# Fitting a nanobody to the helical face of RlmI

The surface this nanobody covers is mostly one face of a helix near the end of the target chain, together with a neighbouring patch of helix and loop. The target sequence comes from bacterial RlmI, a 23S rRNA (cytosine(1962)-C(5))-methyltransferase, and may represent only part of that protein.

Target sequence: MQVTLARTIEVKQAWMAKDEAVIYFGYQNHKSLFQKLLREFKEHKDFKDGYRLVTSNLPIINIKLFDEFLVWRTSNKYKR

Starting nanobody: EVQLVESGGGLVQAGGSLRLFCAASGFSVGYYIMAWLRQAPGKRREWVALIGRLGYTYYADSVKDRFTISRDNAKNTVSLQMNSLKPEDTAIYFCARLNEPGDDLWGQGTQVTVSS

Modelled complex:
């Protein structure tokens, strides 16, 4: 297994702590909205595997799946 | 001031290709969900293609496998490659910044006309 390939795969499917993801996705000033989006994400049958608890106080998020979720959710805004 | 300006529209025969460009100013396109939408005469505006902050792309069924959205963060542009064009693709095409916490930002549009 190549180190470069492993790093490439890890970056594309990287997991991030919730508190880091708030900043990474630009919701630092909109934390209540982020919590709503995260609840929808973890409860959605197609995206729920992108949310995990490492400990009781450390949720982690698959950032690729969260990006997909946000795009999908935005597409539904224009279907209603 | 934030602004989106579309270009690249025109008249093309069915089966042909066009590439649309969207130049953004006042903000970085990589920090937002960017989109192309279109509006045909007498119809409601419909989304065509979306691109997420990490590059996830999503297409309307009617254009899937024919259109490709892309983003160039260095040039601060978003593009739409349109292949195998059909007369039903005739519309005004709009570039948009779609922002969940705030108002959407729209360009003025560029006309694409596909003749049979």
């Amino acid at each position: 297994m190549q180190v470069t390939l492993a790093r490439t795969i890890e970056v594309k499917q990287a997991w991030m702590a919730k508190d880091e993801a708030v900043i990474y996705f630009g919701y630092q000033n909109h934390k209540s909205l982020f919590q709503k989006l995260l609840r929808e994400f973890k409860e959605h049958k197609d995206f729920k595997d992108g949310y995990r608890l490492v400990t009781s106080n450390l949720p982690i998020i698959n950032i690729k799946l969260f990006d997909e979720f946000l795009v999908w959710r935005t597409s539904n805004k224009y279907k209603r | 001031e934030v602004q989106l300006v579309e270009s690249g529209g025109g008249l093309v025969q069915a089966g042909g290709s066009l590439r649309l460009f969207c130049a953004a100013s006042g903000f970085s396109v990589g920090y937002y969900i960017m989109a192309w939408l279109r509006q045909a005469p007498g119809k409601r505006r419909e989304w065509v293609a979306l691109i997420g902050r990490l590059g996830y792309t999503y297409y309307a069924d009617s254009v899937k496998d024919r259109f490709t959205i892309s983003r160039d963060n260095a040039k601060n542009t978003v593009s739409l490659q349109m292949n195998s064009l059909k007369p039903e693709d005739t519309a005004i095409y709009f570039c948009a910044r779609l922002n969940e916490p705030g108002d959407d930002l729209w360009g003025q549009g560029t006309q694409v006309t596909v003749s049979s």

Residues are numbered sequentially along each chain, with no antibody numbering scheme. The long target helix presents acidic Asp67 and Glu68, then nonpolar Leu70 and Val71, and farther along Arg73, Lys77 and Tyr78. The nanobody meets it with its three binding loops, CDR1 to CDR3, and part of its framework.

All structures and changes in binding described here are computed, not measured. Each step places mutations in the template, meaning the best binder so far, and compares the result with it.

## 1. Asparagine 99 to serine

Asn99, in the binder's CDR3, has no steady contact with the target. Changing it to serine is predicted to make the nanobody bind worse, and the template stays. The variant has no reliable docked arrangement. Contacts do not explain this, though asparagine may help shape the loop.

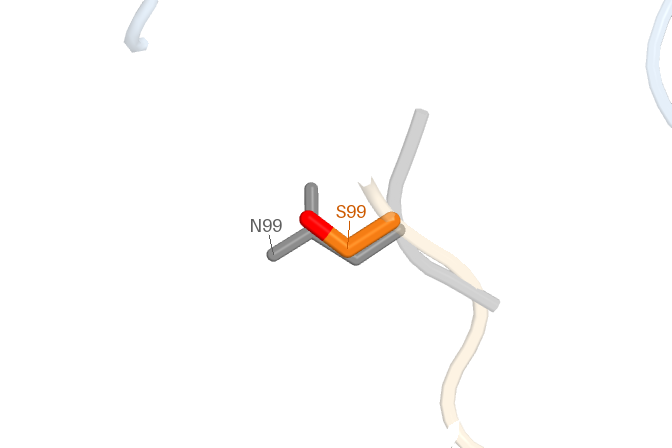
Asparagine 99 to serine, overlaid on the template's pose, with the old side chain gray and the new one orange; target residues, blue in these close-ups, are too distant to appear. These views use one predicted model apiece and draw its polar contacts as dashes; only those that persist from model to model count as bonds in the text.

## 2. Leucine 54 to lysine, glutamate 100 to lysine, proline 101 to glutamine

In CDR2, Leu54 rests against target Tyr24, Ile63 and Asp67, and its backbone hydrogen-bonds to Asp67. In CDR3, Glu100 forms a salt bridge with target Arg73, while Pro101 lies against target Tyr27, His30 and Leu33.

The trio is predicted to be highly detrimental to binding and is dropped. No dependable complex emerges. Reversing the charge beside Arg73 is a plausible cause, but so is disturbing either nonpolar contact.

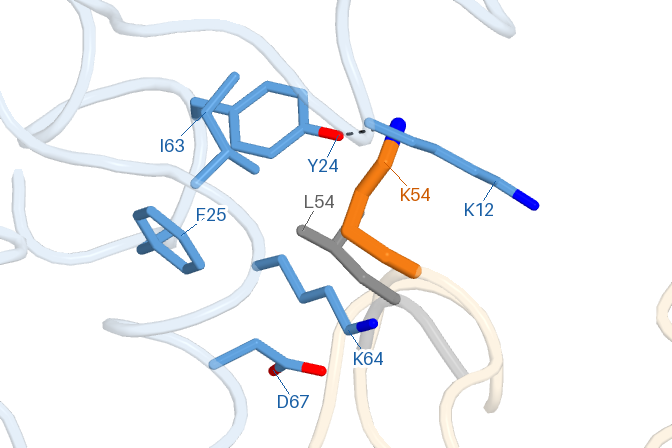
Leucine 54 to lysine, with target Tyr24, Phe25, Ile63, Lys64 and Asp67.

## 3. Tyrosine 56 to glutamate

Tyr56 in CDR2 lays its ring against target Glu68 and Val71 and makes a backbone hydrogen bond to Asp67. With glutamate here, modelled binding is greatly reduced, so tyrosine stays. The variant cannot be placed with confidence. It probably suffers both from losing the ring and from bringing negative charge toward two acidic target residues.

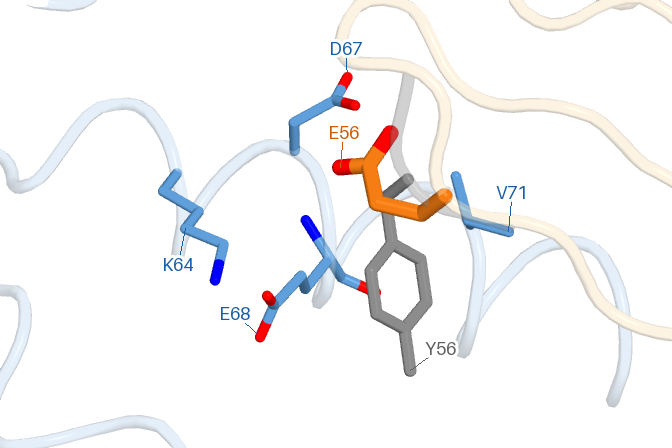
Tyrosine 56 to glutamate, with target Lys64, Asp67, Glu68 and Val71.

## 4. Aspartate 104 to glycine

Asp104 in CDR3 pairs with target Lys77 and hydrogen-bonds to target Tyr78. Placed in the template, glycine shifts predicted binding very unfavorably and is discarded. The docking becomes uncertain. Glycine has no side chain to make either interaction, and it may also loosen the loop.

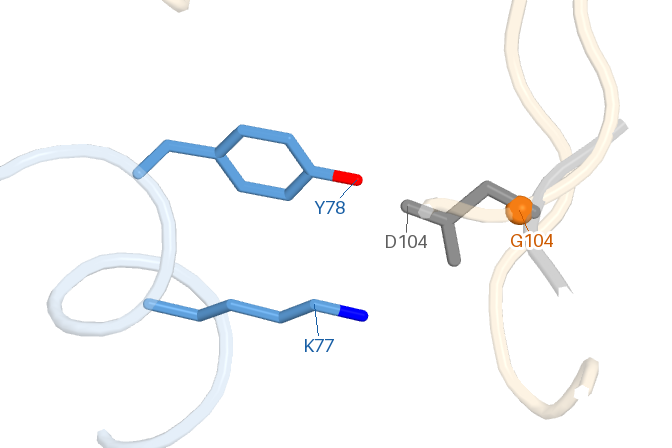
Aspartate 104 to glycine, overlaid on the template's pose, with target Lys77 and Tyr78.

## 5. Tyrosine 56 to aspartate, leucine 98 to methionine, glutamate 100 to glutamine

Binder Tyr56 covers target Glu68 and Val71, Leu98 in CDR3 touches target Thr74 and Tyr78, and Glu100 pairs with target Arg73. Together, these mutations are expected to make the nanobody bind much worse, and none is kept.

No trustworthy pose is found. An acid at position 56 could be enough, as in step 3, so we learn little about the other two mutations.

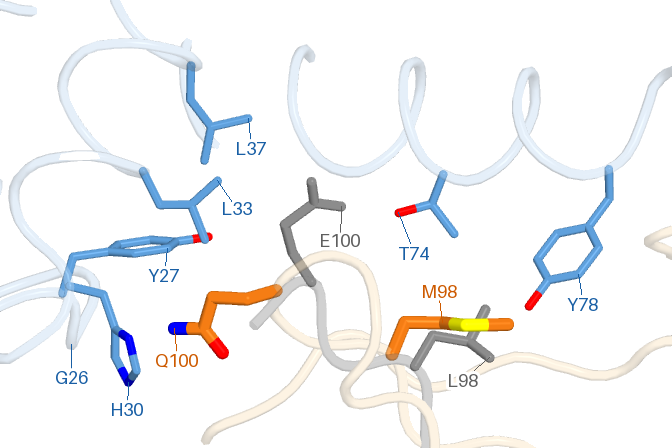
Glutamate 100 to glutamine and leucine 98 to methionine, with target residues including Tyr27, His30, Leu33, Thr74 and Tyr78.

## 6. Aspartate 104 to histidine

Here histidine replaces the binder carboxylate that engages target Lys77 and Tyr78. The mutation is predicted to be strongly detrimental, and Asp104 remains. Again the complex is poorly defined. Histidine can form hydrogen bonds but offers lysine no negative charge, so this result and step 4 together suggest that the charge matters.

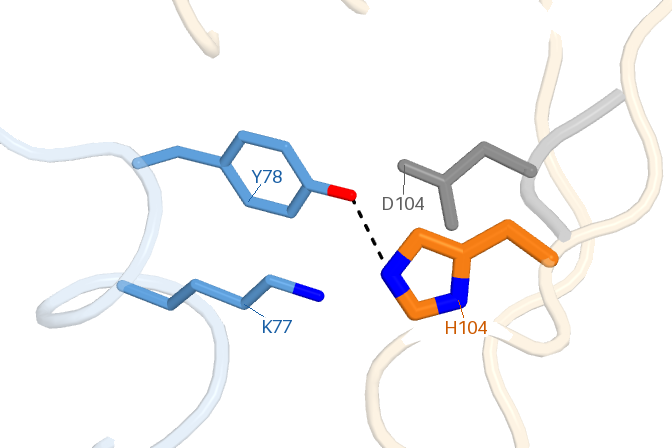
Aspartate 104 to histidine, with target Lys77 and Tyr78.

## 7. Glycine 52 to lysine

Gly52 in CDR2 only grazes target Asp67 and Val71. With lysine in its place, computed binding falls sharply, and the template is unchanged. The variant finds no convincing position on the target. Although lysine could in principle pair with Asp67, there is probably no room for it where the loop runs so close to the helix.

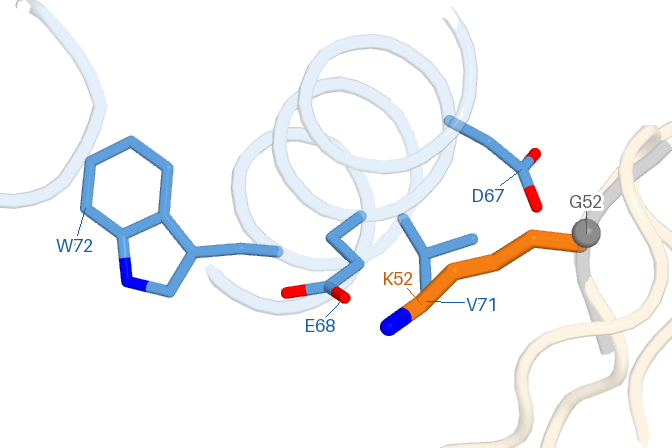
Glycine 52 to lysine, overlaid on the template's pose, with target Asp67, Glu68, Val71 and Trp72.

## 8. Glycine 52 to valine

The same binder glycine, lightly touching target Asp67 and Val71, now becomes a compact nonpolar residue. Valine moves predicted binding far in the unfavorable direction and is set aside. No reliable pose results. Since charged and uncharged replacements fare alike, the position probably needs glycine's small size or its backbone freedom.

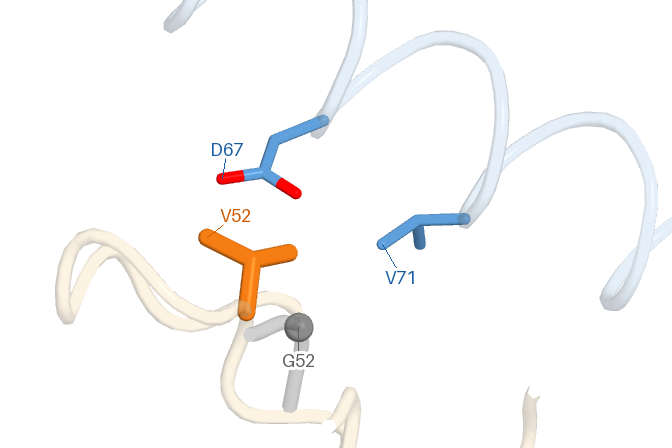
Glycine 52 to valine, with target Asp67 and Val71.

## 9. Leucine 54 to tyrosine

Binder Leu54 sits among target Tyr24, Ile63 and Asp67. Tyrosine here is predicted to make the nanobody bind far worse, so leucine stays. The binder's placement becomes doubtful. The long phenolic side chain may overfill this site and disturb the backbone hydrogen bond to Asp67.

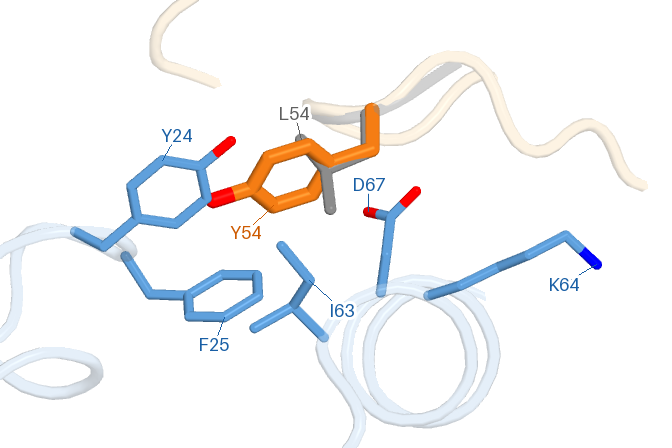
Leucine 54 to tyrosine, overlaid on the template's pose, with target Tyr24, Phe25, Ile63, Lys64 and Asp67.

## 10. Tyrosine 56 to phenylalanine

This mutation removes only the hydroxyl from the binder ring lying on target Glu68 and Val71. It is predicted to be about neutral for binding, and the template keeps tyrosine.

Phe56 retains both packing contacts, although the backbone hydrogen bond to target Asp67 no longer appears. The ring seems to supply most of what this position contributes.

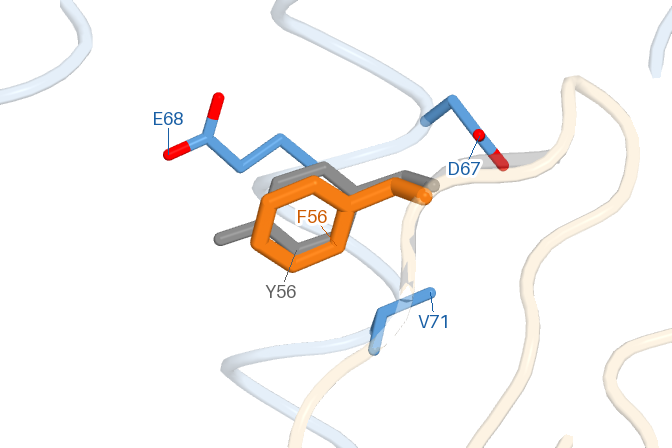
Tyrosine 56 to phenylalanine, with target Asp67, Glu68 and Val71.

## 11. Tyrosine 58 to leucine

Tyr58 in CDR2 leans on target Val71 and Ser75. With leucine substituted, modelled binding is enhanced, and this variant becomes the template.

Leu58 keeps the Val71 contact and gives up Ser75. A smaller aliphatic side chain may fit more comfortably against valine, although the contacts alone do not account for the gain.

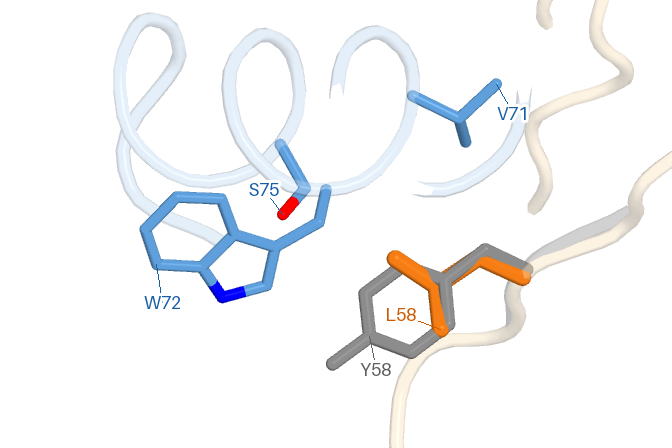
Tyrosine 58 to leucine, with target Val71, Trp72 and Ser75.

## 12. Isoleucine 33 to tryptophan, arginine 53 to methionine, proline 101 to phenylalanine

Ile33 in CDR1 packs against target Leu70 and Val71. Arg53 in CDR2 touches target Phe25 and bonds through its backbone to Asp67, while Pro101 meets target His30 and Leu33.

This set shifts predicted binding very unfavorably and is not retained. No credible complex forms in the model. Two large rings may crowd sites that are already filled, but the three effects cannot be separated.

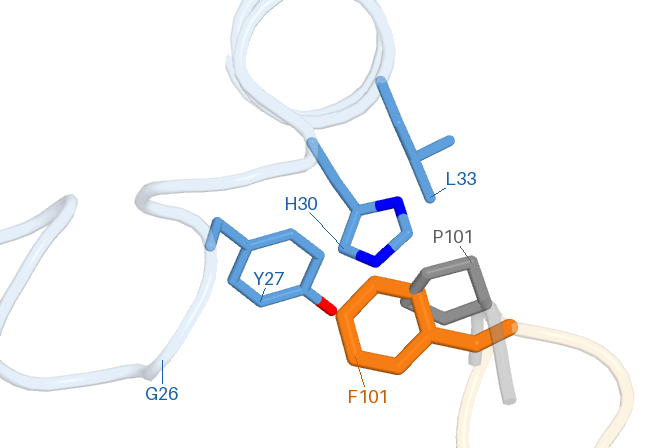
Proline 101 to phenylalanine, with target Gly26, Tyr27, His30 and Leu33.

## 13. Isoleucine 33 to leucine, glycine 52 to tryptophan, tyrosine 56 to arginine

All three binder residues border target Val71. Ile33 also touches target Leu70, Gly52 brushes Asp67, and Tyr56 contacts Asp67 and Glu68. The mutations are expected to make the nanobody bind much worse, and the template stands.

The pose is unreliable. Given steps 7 and 8, tryptophan at position 52 is a likely contributor, and it could mask whatever the other mutations do.

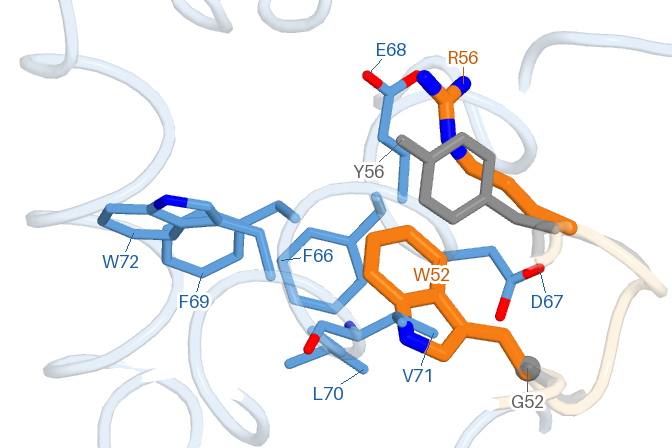
Glycine 52 to tryptophan and tyrosine 56 to arginine, overlaid on the template's pose, with target Phe66 through Trp72.

## 14. Isoleucine 51 to phenylalanine, leucine 54 to asparagine, glycine 55 to asparagine

Within CDR2, Ile51 makes marginal contact with target Val71, and Gly55 with target Asp67. Leu54 occupies its site beside target Tyr24 and Ile63. The combination is predicted to be severely detrimental and is dropped.

The binder docks differently: Asn54 makes a backbone hydrogen bond to target Glu20, and Phe51 and Asn55 have no lasting contacts. Together, the mutations probably spoil the loop's fit around Asp67.

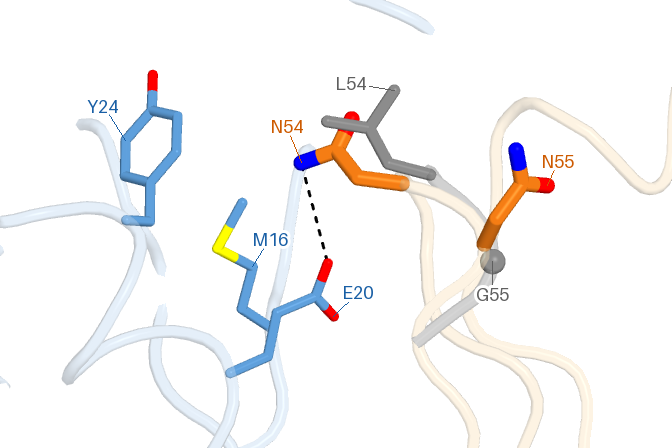
Leucine 54 to asparagine and glycine 55 to asparagine, with the old binder overlaid on the new pose beside target Met16, Glu20 and Tyr24.

## 15. Tyrosine 32 to arginine, leucine 54 to histidine, leucine 98 to aspartate

Tyr32 in CDR1 has no consistent target contact. Leu54 packs against target Tyr24, Ile63 and Asp67, and Leu98 against target Thr74 and Tyr78. With all three mutations applied, predicted binding is enhanced, and they enter the template.

His54 preserves leucine's contacts, adds target Lys64 and hydrogen-bonds to Tyr24. Arg32 has no steady partner, and Asp98 only skims Thr74 and Tyr78. Elsewhere, binder Ala35 and Leu50 gain packing on target Tyr78, and Arg53 bonds to the backbone of target Phe25. Hydrogen bonds from binder Trp47 to the target Ser75 backbone and from Asp104 to Tyr78 are lost.

Histidine, smaller than tyrosine and able to both pack and hydrogen-bond, offers an appealing explanation. The gain, however, can only be credited to the set.

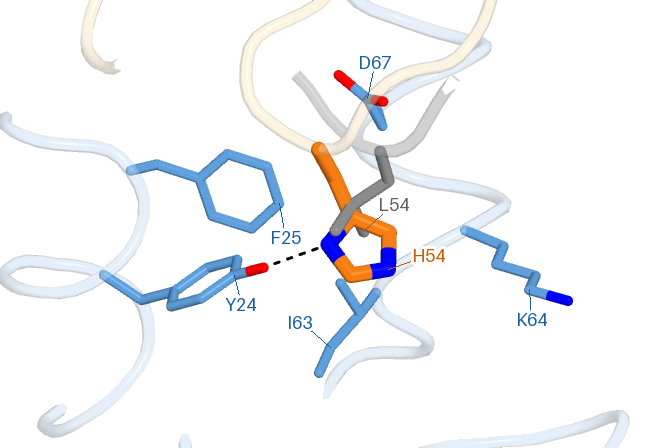
Leucine 54 to histidine, with target Tyr24, Phe25, Ile63, Lys64 and Asp67.

## 16. Arginine 53 to leucine, tyrosine 56 to glutamate, aspartate 98 to glutamate

Binder Arg53 now packs against and hydrogen-bonds to target Phe25 and Tyr27. Tyr56 covers target Asp67, Glu68 and Val71, while Asp98 lightly touches target Thr74 and Tyr78. These mutations shift computed binding unfavorably and are not carried forward.

Glu98 bonds to target Lys77 and Tyr78, and Glu56 pairs with target Lys64. But Glu56 also leaves Val71 and sits near the like charge of Glu68, and Leu53 loses arginine's bonds to Phe25 and Tyr27. Binder Ile33, Ala35 and Leu50 lose packing too. The new salt bridges, including one from Asp104 to Lys77, apparently cannot repay these losses.

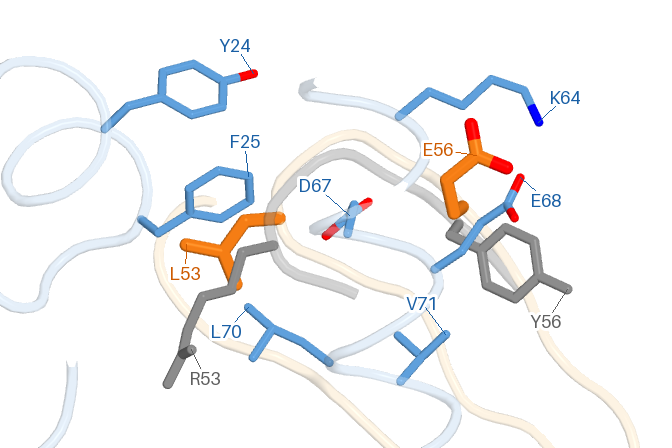
Tyrosine 56 to glutamate and arginine 53 to leucine, with target residues including Phe25, Lys64, Asp67, Glu68 and Val71.

## 17. Tyrosine 56 to lysine

A positive side chain replaces the binder ring spanning target Asp67, Glu68 and Val71. Lysine is predicted to make the nanobody bind worse, so tyrosine remains.

Lys56 touches only Glu68, without a salt bridge, and the backbone bond to Asp67 disappears. Neither charge has substituted for the ring, which suggests that broad packing over Val71 matters more here than electrostatics.

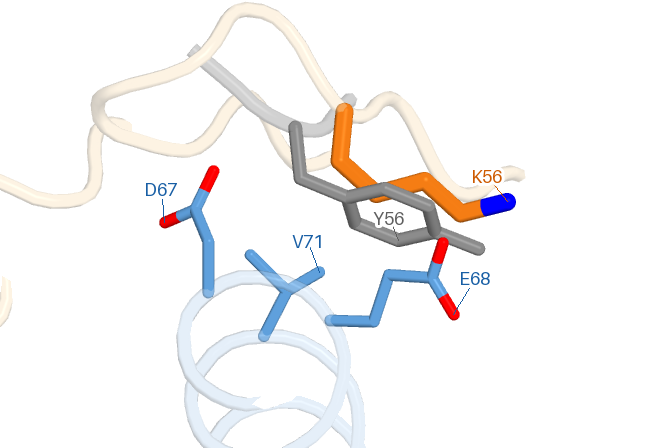
Tyrosine 56 to lysine, with target Asp67, Glu68 and Val71.

## 18. Tyrosine 31 to glutamine, leucine 50 to proline, glutamate 100 to lysine

Tyr31 in CDR1 brushes target Ile23 through Gly26, and Leu50 in CDR2 packs on target Val71, Ser75 and Tyr78. Glu100 touches target Leu33 and pairs with Arg73 and Lys77.

The set is predicted to be highly detrimental and is discarded. No well-defined complex remains. Proline could distort the binder's strand and lysine could repel the basic patch, but neither is tested alone.

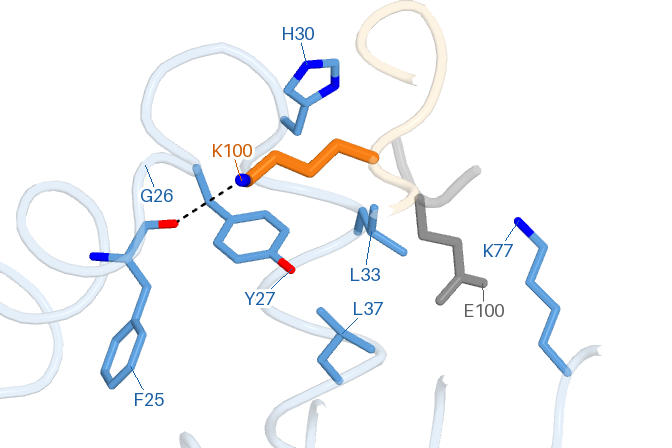
Glutamate 100 to lysine, with target residues including Tyr27, His30, Leu33 and Lys77.

## 19. Glycine 30 to aspartate

Gly30 in CDR1 makes no persistent contact with the target. With aspartate here, modelled binding is greatly enhanced, and the variant becomes the template.

Asp30 has no steady target contact either, but its neighbours gain some. Binder Tyr31 and Arg32 both hydrogen-bond to the backbone of target Gly26, and Tyr31 packs against it. Meanwhile, Arg53 loses its bond to target Phe25 and its contacts with Tyr27. The effect is probably indirect: replacing flexible glycine may settle CDR1 in a shape that suits the target loop.

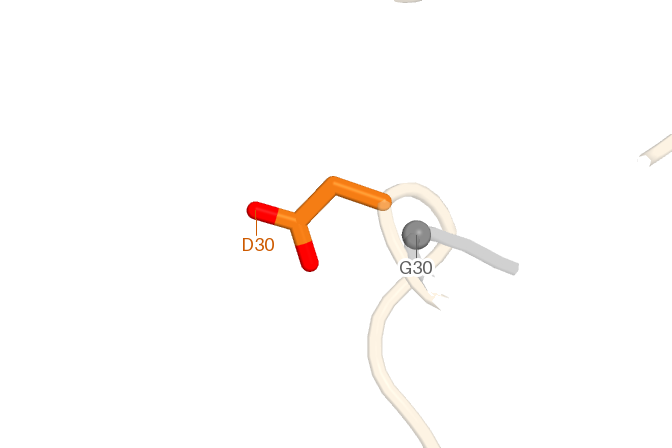
Glycine 30 to aspartate, with no target residue near enough to be drawn.

## What this target wants from a binder

The best design comes from step 19 and carries Asp30, Arg32, His54, Leu58 and Asp98. It is predicted to bind far better than the starting nanobody, with a confidently modelled interface.

Final nanobody: EVQLVESGGGLVQAGGSLRLFCAASGFSVDYRIMAWLRQAPGKRREWVALIGRHGYTLYADSVKDRFTISRDNAKNTVSLQMNSLKPEDTAIYFCARDNEPGDDLWGQGTQVTVSS

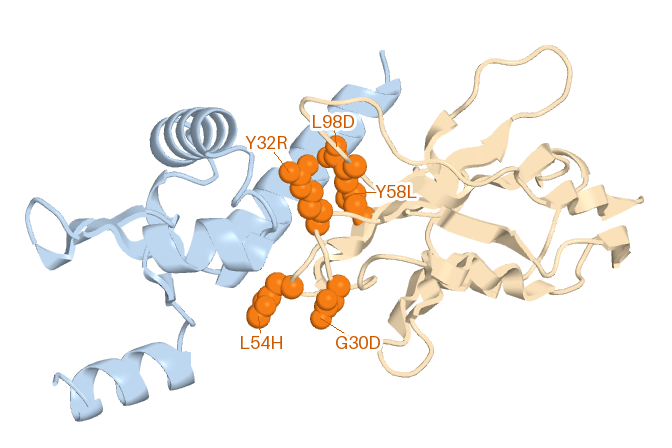
The whole final complex, with the target pale blue, the binder pale orange and side chains that differ from the start as orange spheres.

The predictions favor nonpolar cover along the target helix. Binder Ile33, Leu50, Tyr56 and Leu58 surround target Val71, while Ala35, Leu37, Trp47 and Trp106 pack against target Tyr78. Position 56 does best with an aromatic ring, with or without its hydroxyl, and position 58 prefers leucine to tyrosine.

Near target Asp67, they favor a close-fitting CDR2, with glycine at 52 and backbone hydrogen bonds from residues 53 to 56. Position 54 accepts leucine or histidine. At the basic end of the helix, they favor acids: binder Glu100 faces target Arg73, and Asp98 and Asp104 face Lys77, though only position 104 is tested alone. In CDR1, aspartate at 30 is favored, apparently because it helps binder Tyr31 and Arg32 reach target Gly26.

The predictions argue against a side chain at binder position 52, tyrosine at 54, a charge at 56 and loss of the acid at 104. They also call for care with loop residues such as Asn99, which can change predicted binding without steadily touching the target.